# A nanobody against a Mesorhizobium family 2 glycosyltransferase

Target sequence: MTEASVVICADTLDRWDDLNAAIASVRRQTCPAREIILVVDNDEALLERARREIEGVFVTPNTNVRGLCGGRTTGAGLASAPVVAFLDDDAIADERWLDELLMPYAHPRVLGVGGRLEPLRRKPRPWWFLC

Starting nanobody (VHH): QVQLQESGGGLVQAGDSLRLSCAASGRTSLIIAMGWFRQAPGKEREFVAGIYGPGDITHYADFVKGRFTISRDNVKNTVYLQMNSLKPEDTAVYYCAARARYTESFDESEFSYWGQGTQVTVSS

The two are predicted to dock like this:
Amino acid sequence: MTEASVVICADTLDRWDDLNAAIASVRRQTCPAREIILVVDNDEALLERARREIEGVFVTPNTNVRGLCGGRTTGAGLASAPVVAFLDDDAIADERWLDELLMPYAHPRVLGVGGRLEPLRRKPRPWWFLC
Amino acid sequence: QVQLQESGGGLVQAGDSLRLSCAASGRTSLIIAMGWFRQAPGKEREFVAGIYGPGDITHYADFVKGRFTISRDNVKNTVYLQMNSLKPEDTAVYYCAARARYTESFDESEFSYWGQGTQVTVSS
Repeated sequence: MTEASVVICADTLDRWDDLNAAIASVRRQTCPAREIILVVDNDEALLERARREIEGVFVTPNTNVRGLCGGRTTGAGLASAPVVAFLDDDAIADERWLDELLMPYAHPRVLGVGGRLEPLRRKPRPWWFLC
Repeated sequence: QVQLQESGGGLVQAGDSLRLSCAASGRTSLIIAMGWFRQAPGKEREFVAGIYGPGDITHYADFVKGRFTISRDNVKNTVYLQMNSLKPEDTAVYYCAARARYTESFDESEFSYWGQGTQVTVSS
């Protein structure tokens, strides 16, 4: 059975409500995510608040180059599922998003701002490839 | 909303091995870490081992490092504690615990869900 880890990158408390809506949309998926990883890029207040307030999400600081590429690399490196799916912190995933992405012939779908599917890799790709 | 059930305890002799299991049920998607604590008679409950997040990051108390191994079966929502080279001082009730939020600490106050405990007795 193919499963997906969902990686969400965030860098600002200004989108706190959007971030929580994005997370909620992943929880509503008809095909459940194996895990949700929130990578916080260079915002200690966001990191501390997310760790304190968000349940059932692995919250971690970005340990790679600052920015989206580094954040996605950090999250993909932690993912334990064979598929890694990326969702922007201001996007809402359709409830069938993961189900469709995991079908043998499914194509990635754009669901609001910035939904992506990336195959799990055992070796890191160069950061510019993930962008 | 999360229920934890331990199993695998028993009476063994010093030097023996034993494997504990902890099955999680209910809203298991809330769990980001699970661990084992133990309590000997007349003592406070103490951390033994924990397993955290994706990638199965493990932590061990100093007194058990090298003898015990924590692992997880994500399909069964079950966490195991393999206890090797058991000593009489390992005699205790072993509790499974789980939490829904990340913290840097493995203090027992950070764990919201607890099992009933399983007795491990190690005789000389």

The target was a glycosyltransferase family 2 protein from an unclassified Mesorhizobium, possibly a single domain of it. The binding outcomes below describe how good a computed interface looked, and neither they nor the structures were checked by experiment. Residues are numbered sequentially along each chain, without an antibody scheme.

The site had two neighbouring parts. Target Ile37, Phe58 and Leu78 formed a hydrophobic patch beside Glu35, covered by the binder's CDR2. A target helix carrying Arg51 and Arg52 led into a loop through Glu55, Gly56 and Val57, where CDR3 and CDR1 sat. Each trial mutated the best design so far, the incumbent, and was compared with it.

## CDR2 on the hydrophobic patch, CDR3 at the helix

Trial 1 changed binder Tyr52 to His, Gly53 to Glu and Pro54 to Asp. The tyrosine had rested on target Phe58, the glycine had grazed it, and the proline had covered target Glu35, Ile37, Phe58 and Leu78. Predicted binding was much weaker, and no reliable pose emerged. Two acids probably suited neither the hydrophobic patch nor Glu35, though the mutations were not separated.

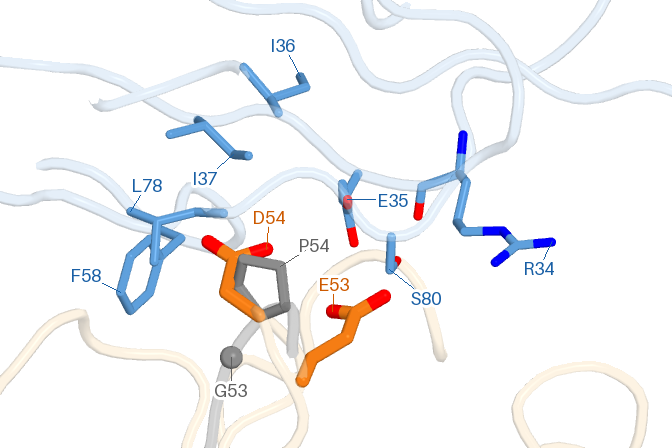
Binder Pro54 to Asp and Gly53 to Glu, overlaid on the earlier pose near target Glu35, Ile37 and Phe58, with old side chains gray, new ones orange and target residues blue. Only one of the repeated predictions is pictured each time, with dashes for its possible hydrogen bonds; some don't hold up in repeat predictions, and the text doesn't count them.

Trial 2 changed binder Arg101 to Met. The arginine had lain against target Glu55, formed a salt bridge with it, and hydrogen-bonded to the backbone of target Arg52. The mutation was predicted to impair binding, and the complex could not be modelled with confidence. Methionine is long but lacks the charge and hydrogen-bond donors, a likely reason for the loss.

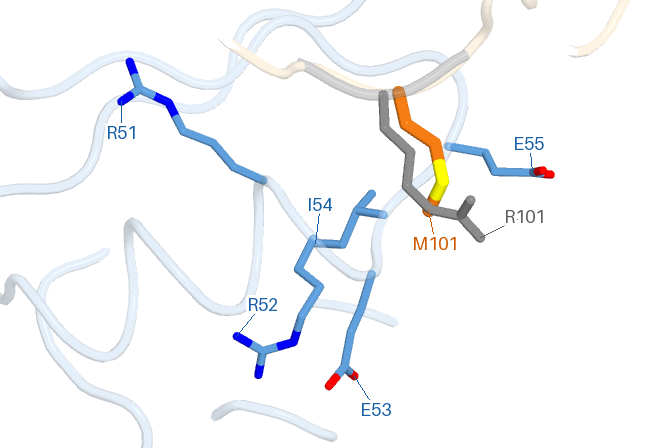
Binder Arg101 to Met beside target Arg52 and Glu55.

Trial 3 changed binder Tyr52 to Asn and Tyr102 to Glu, whose rings had leaned on target Phe58 and Arg51, respectively. The modelled interaction got much weaker, with no dependable pose. Any attraction between glutamate and Arg51 apparently could not make up for two missing rings.

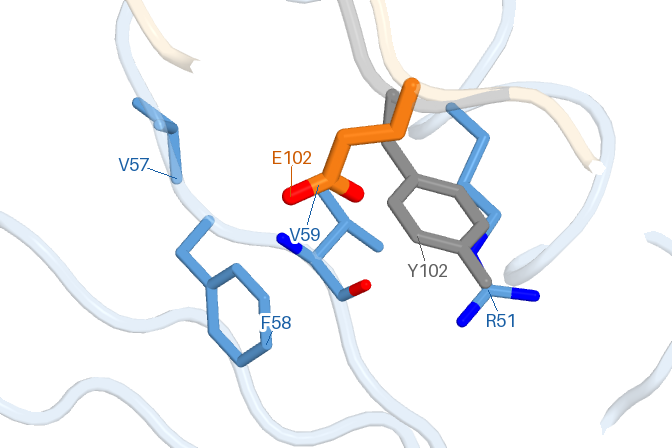
Binder Tyr102 to Glu, overlaid on the earlier pose near target Arg51 and Phe58.

Trial 4 changed only binder Tyr52 to Asn, at the contact with target Phe58. This was predicted to weaken binding greatly, and the binder's placement was again uncertain. A short polar amide probably could not replace aromatic packing. This mutation sufficed for a large loss, so trial 3 said little about position 102.

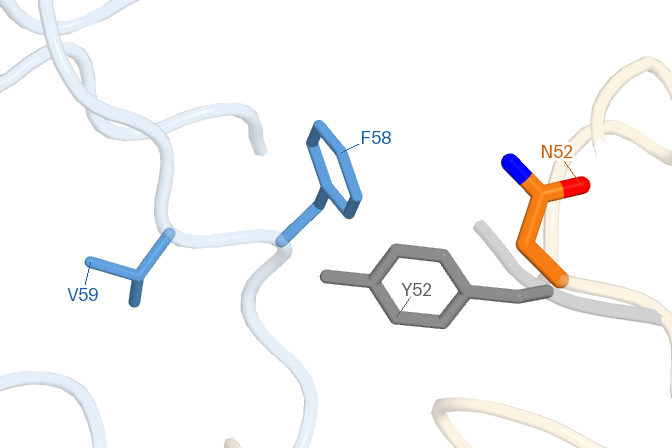
Binder Tyr52 to Asn, overlaid on the earlier pose near target Phe58 and Val59.

Trial 5 changed binder Gly53 to Lys and Pro54 to Ala. The glycine had only brushed target Phe58, while the proline had spanned the hydrophobic patch and target Glu35. Predicted binding was much stronger, and this became the incumbent.

Binder Ala54 kept the contact with target Phe58 and made a backbone hydrogen bond to target Glu35, while binder Lys53 only skirted the surface. Binder Gly55 gained a backbone-to-backbone hydrogen bond with target Leu78, and binder Arg101 settled against target Arg52, although binder Arg72 came near the like charge of target Arg34. Removing proline frees a backbone NH and may have let the loop sit better, but lysine could have contributed too.

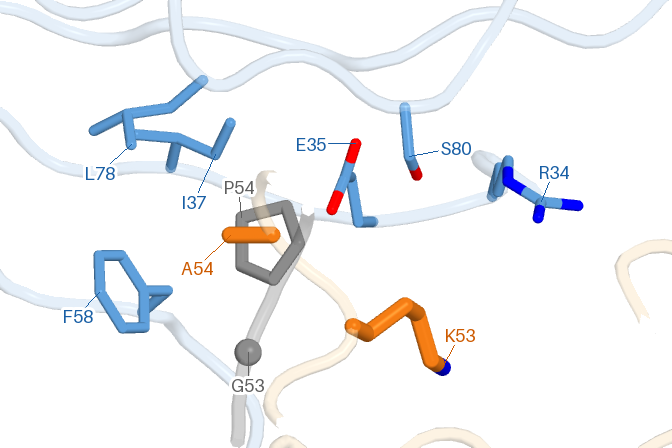
Binder Pro54 to Ala and Gly53 to Lys near target Arg34, Glu35, Phe58 and Leu78.

## The three CDRs around target Gly56 and Phe58

Trial 6 changed binder Ile32 to Leu, Ala54 to Phe and Tyr102 to His. In the incumbent all three touched target Phe58. The isoleucine also met target Gly56 and Val57, the alanine bonded to target Glu35, and the tyrosine lay on target Arg51. The set was predicted to be very harmful and gave no trustworthy pose. Crowding around Phe58 was plausible, but no single mutation could be blamed.

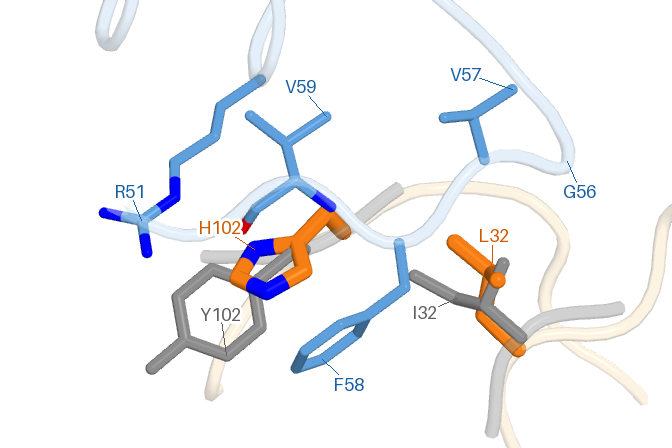
Binder Tyr102 to His and Ile32 to Leu near target Arg51, Gly56, Val57 and Phe58.

Trial 7 changed binder Ile32 to Val, trimming a side chain that had reached target Gly56, Val57 and Phe58. Predicted binding was far weaker. Valine kept the first two contacts but fell short of Phe58, and binder Arg101 lost its hydrogen bond and packing with target Arg52. Isoleucine's extra carbon seemed to help seat the wider interface.

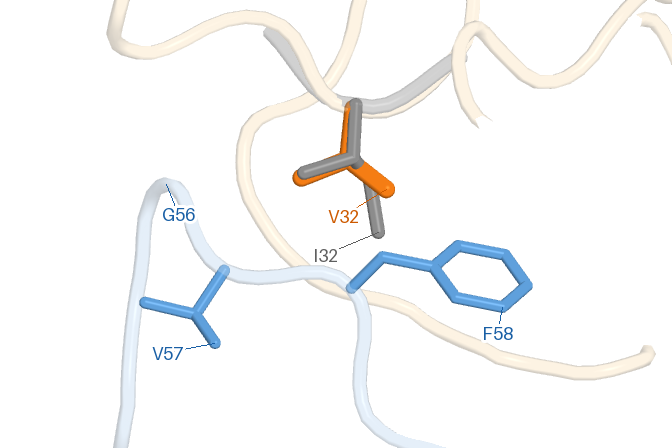
Binder Ile32 to Val beside target Gly56, Val57 and Phe58.

Trial 8 changed binder Leu30 to Tyr, Gly55 to Lys and Arg101 to Tyr. The leucine had lightly touched target Glu55 and Gly56, the glycine had bonded to the backbone of target Leu78, and the arginine had held target Arg52 and Glu55. The modelled interaction got far weaker, leaving no credible pose. Losing the arginine probably contributed, as in trial 2, and lysine may have disfavored a turn that glycine allowed.

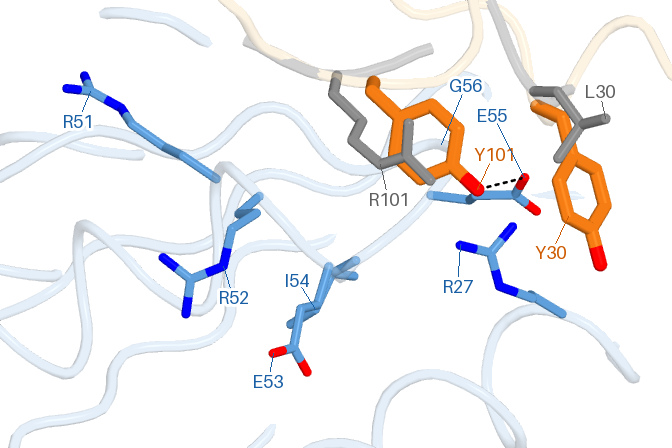
Binder Arg101 to Tyr and Leu30 to Tyr near target Arg27, Arg52, Glu55 and Gly56.

Trial 9 changed binder Ala54 to Pro and Ala100 to Leu. The first alanine had bonded to target Glu35 and touched Phe58; the second had rested on target Glu55 and paired backbones with Gly56. Together the mutations were predicted to impair binding severely.

Leucine preserved the contacts at position 100, proline covered the hydrophobic patch again, and binder Leu30 and Arg101 gained contacts with target Gly56 and Glu53, respectively. However, binder Gly55 lost its bond to target Leu78, binder Tyr52 left target Phe58, and binder Ile32 left target Gly56. The pattern suggested that proline had shifted CDR2, though it was not tested alone.

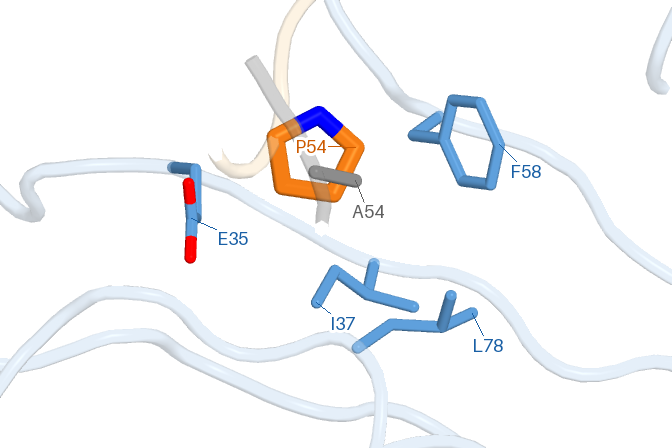
Binder Ala54 to Pro beside target Glu35, Ile37, Phe58 and Leu78.

Trial 10 changed binder Ala54 to Lys and Tyr102 to Arg. Both had contacted target Phe58, with the alanine also bonded to target Glu35 and the tyrosine against target Arg51. Predicted binding was much weaker, and no firm pose was found. Charge on the hydrophobic patch and repulsion from Arg51 were both possible causes.

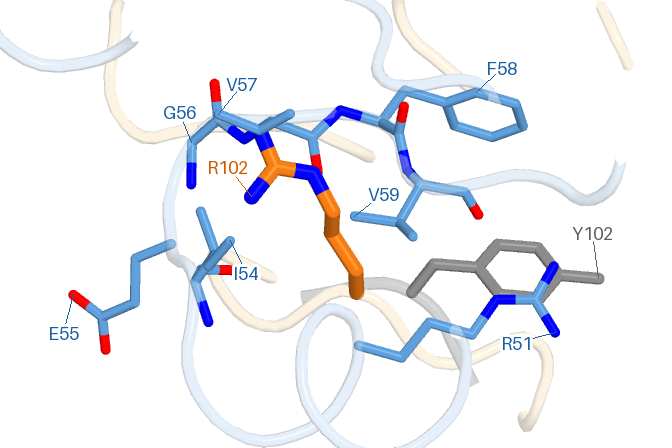
Binder Tyr102 to Arg, overlaid on the earlier pose near target Arg51 and Phe58.

Trial 11 changed binder Arg101 to Lys and Tyr102 to Glu. The arginine had engaged target Arg52 and Glu55, and the tyrosine target Arg51 and Phe58. The pair was predicted to weaken binding sharply, and the pose was unresolved. Lysine kept the charge but perhaps not arginine's hydrogen-bond geometry, while glutamate gave up the ring. Either could have been responsible.

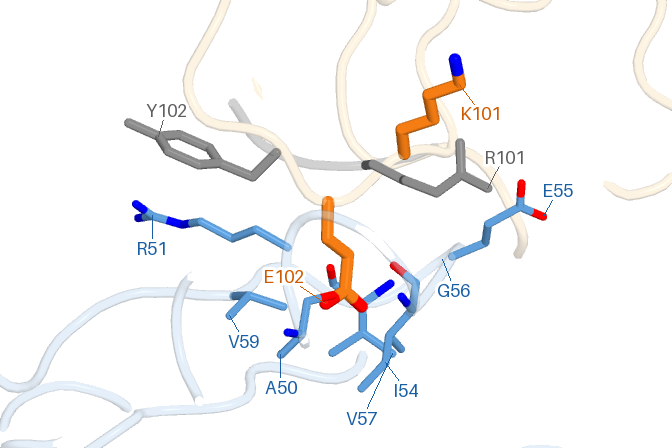
Binder Arg101 to Lys and Tyr102 to Glu, overlaid on the earlier pose near target Arg51 and Glu55.

## CDR3 and the rim near target Arg34

Trial 12 changed binder Ala100 to Leu, Phe106 to Trp and Asp107 to Ser. Only the alanine had made steady contact, against target Glu55 and the backbone of target Gly56. The mutations were predicted to improve binding, and all three were carried forward.

Leucine kept those contacts, and the other two positions still made no lasting ones. Binder Lys53 now hydrogen-bonded to the backbone of target Arg34 and lay along target Glu35, while binder Arg101 lost its salt bridge and its packing on target Arg52. These mixed changes did not clearly explain the gain, but the tolerance of leucine here pointed further toward proline in trial 9.

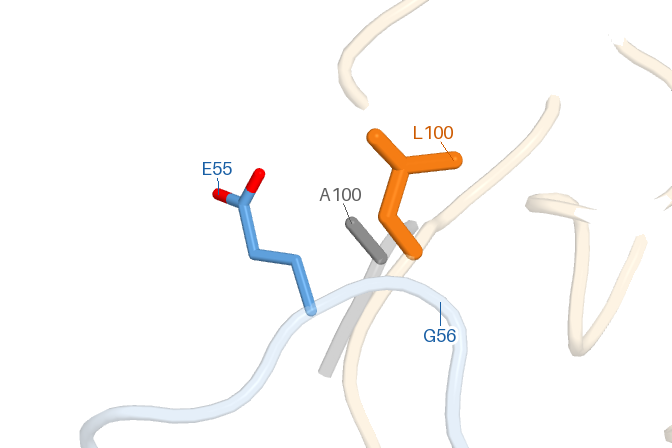
Binder Ala100 to Leu beside target Glu55 and Gly56.

Trial 13 changed binder Ser29 to Arg. The serine had made only glancing contact with target Ala33, Arg34 and Gly56. The modelled interaction got weaker, even though arginine formed a salt bridge with target Glu3 and touched target Pro32. The contacts did not account for the loss.

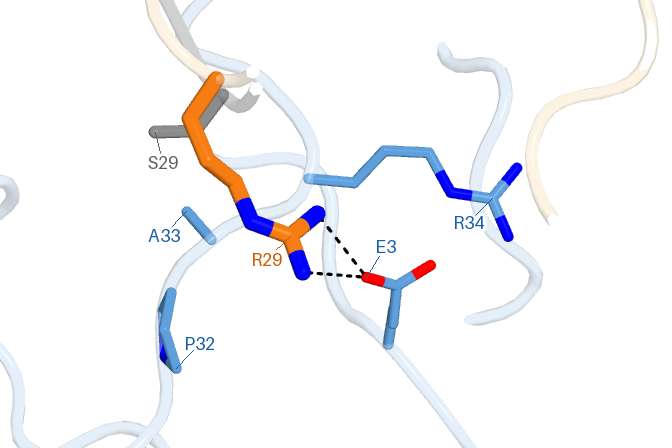
Binder Ser29 to Arg near target Glu3, Pro32, Ala33 and Arg34.

Trial 14 changed binder Asp56 to Gly, at a CDR2 position without persistent target contact. This was predicted to strengthen binding and gave a new incumbent. The glycine made no steady contact either, but binder Arg101 regained its salt bridge with target Glu55. The effect was presumably indirect, through backbone freedom or the removal of a negative charge.

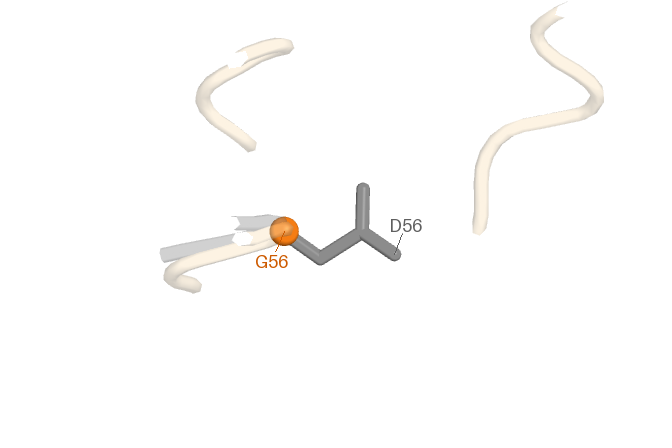
Binder Asp56 to Gly, with no target residue close enough to be drawn.

Trial 15 changed binder Ser29 to Leu, Lys53 to Gly and Ala54 to Pro. The serine had skimmed the rim around target Ala33, the lysine had held target Arg34 and Glu35, and the alanine by then sat on target Ile37 and Phe58. Predicted binding was much weaker.

Leucine and glycine scarcely reached the target, while proline met target Glu35, Ile37 and Phe58. Binder Tyr102 came off target Phe58, and binder Gly55 again lost its bond to target Leu78. That bond was missing from every well-defined pose with proline at 54, suggesting a backbone effect, though losing the lysine may also have mattered.

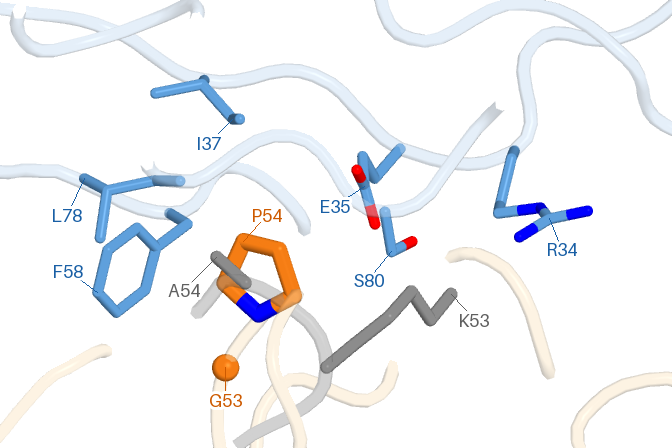
Binder Ala54 to Pro and Lys53 to Gly near target Arg34, Glu35, Phe58 and Leu78.

## The whole interface

The best design came from trial 14, with a confidently modelled interface and much stronger predicted binding than the start. It carried Gly53 to Lys, Pro54 to Ala, Asp56 to Gly, Ala100 to Leu, Phe106 to Trp and Asp107 to Ser.

Final sequence: QVQLQESGGGLVQAGDSLRLSCAASGRTSLIIAMGWFRQAPGKEREFVAGIYKAGGITHYADFVKGRFTISRDNVKNTVYLQMNSLKPEDTAVYYCAARLRYTESWSESEFSYWGQGTQVTVSS

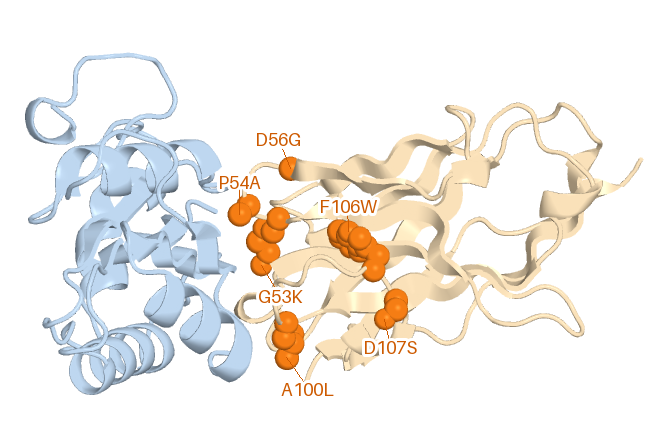
The final complex, with the target pale blue, the binder pale orange and side chains that differ from the start as orange spheres.

The predictions favored a binder that surrounded target Phe58 with isoleucine at 32, an aromatic tyrosine at 52, a small alanine at 54 and tyrosine at 102. They also favored arginine at 101, reaching target Glu55 and the Arg52 backbone. Single mutations supported the choices at 32, 52 and 101, whereas 54 and 102 were changed only in combinations.

Hydrogen bonds to the target's backbone completed the preferred interface: binder Lys53 to target Arg34, binder Gly55 to target Leu78, and binder Leu100 to target Gly56. The predictions went against shortening binder residue 32, replacing either tyrosine with the polar or charged residues tried, or giving up Arg101. They also disfavored arginine at 29, despite its added salt bridge, and every combination that put proline, a bulky ring or a charge at 54.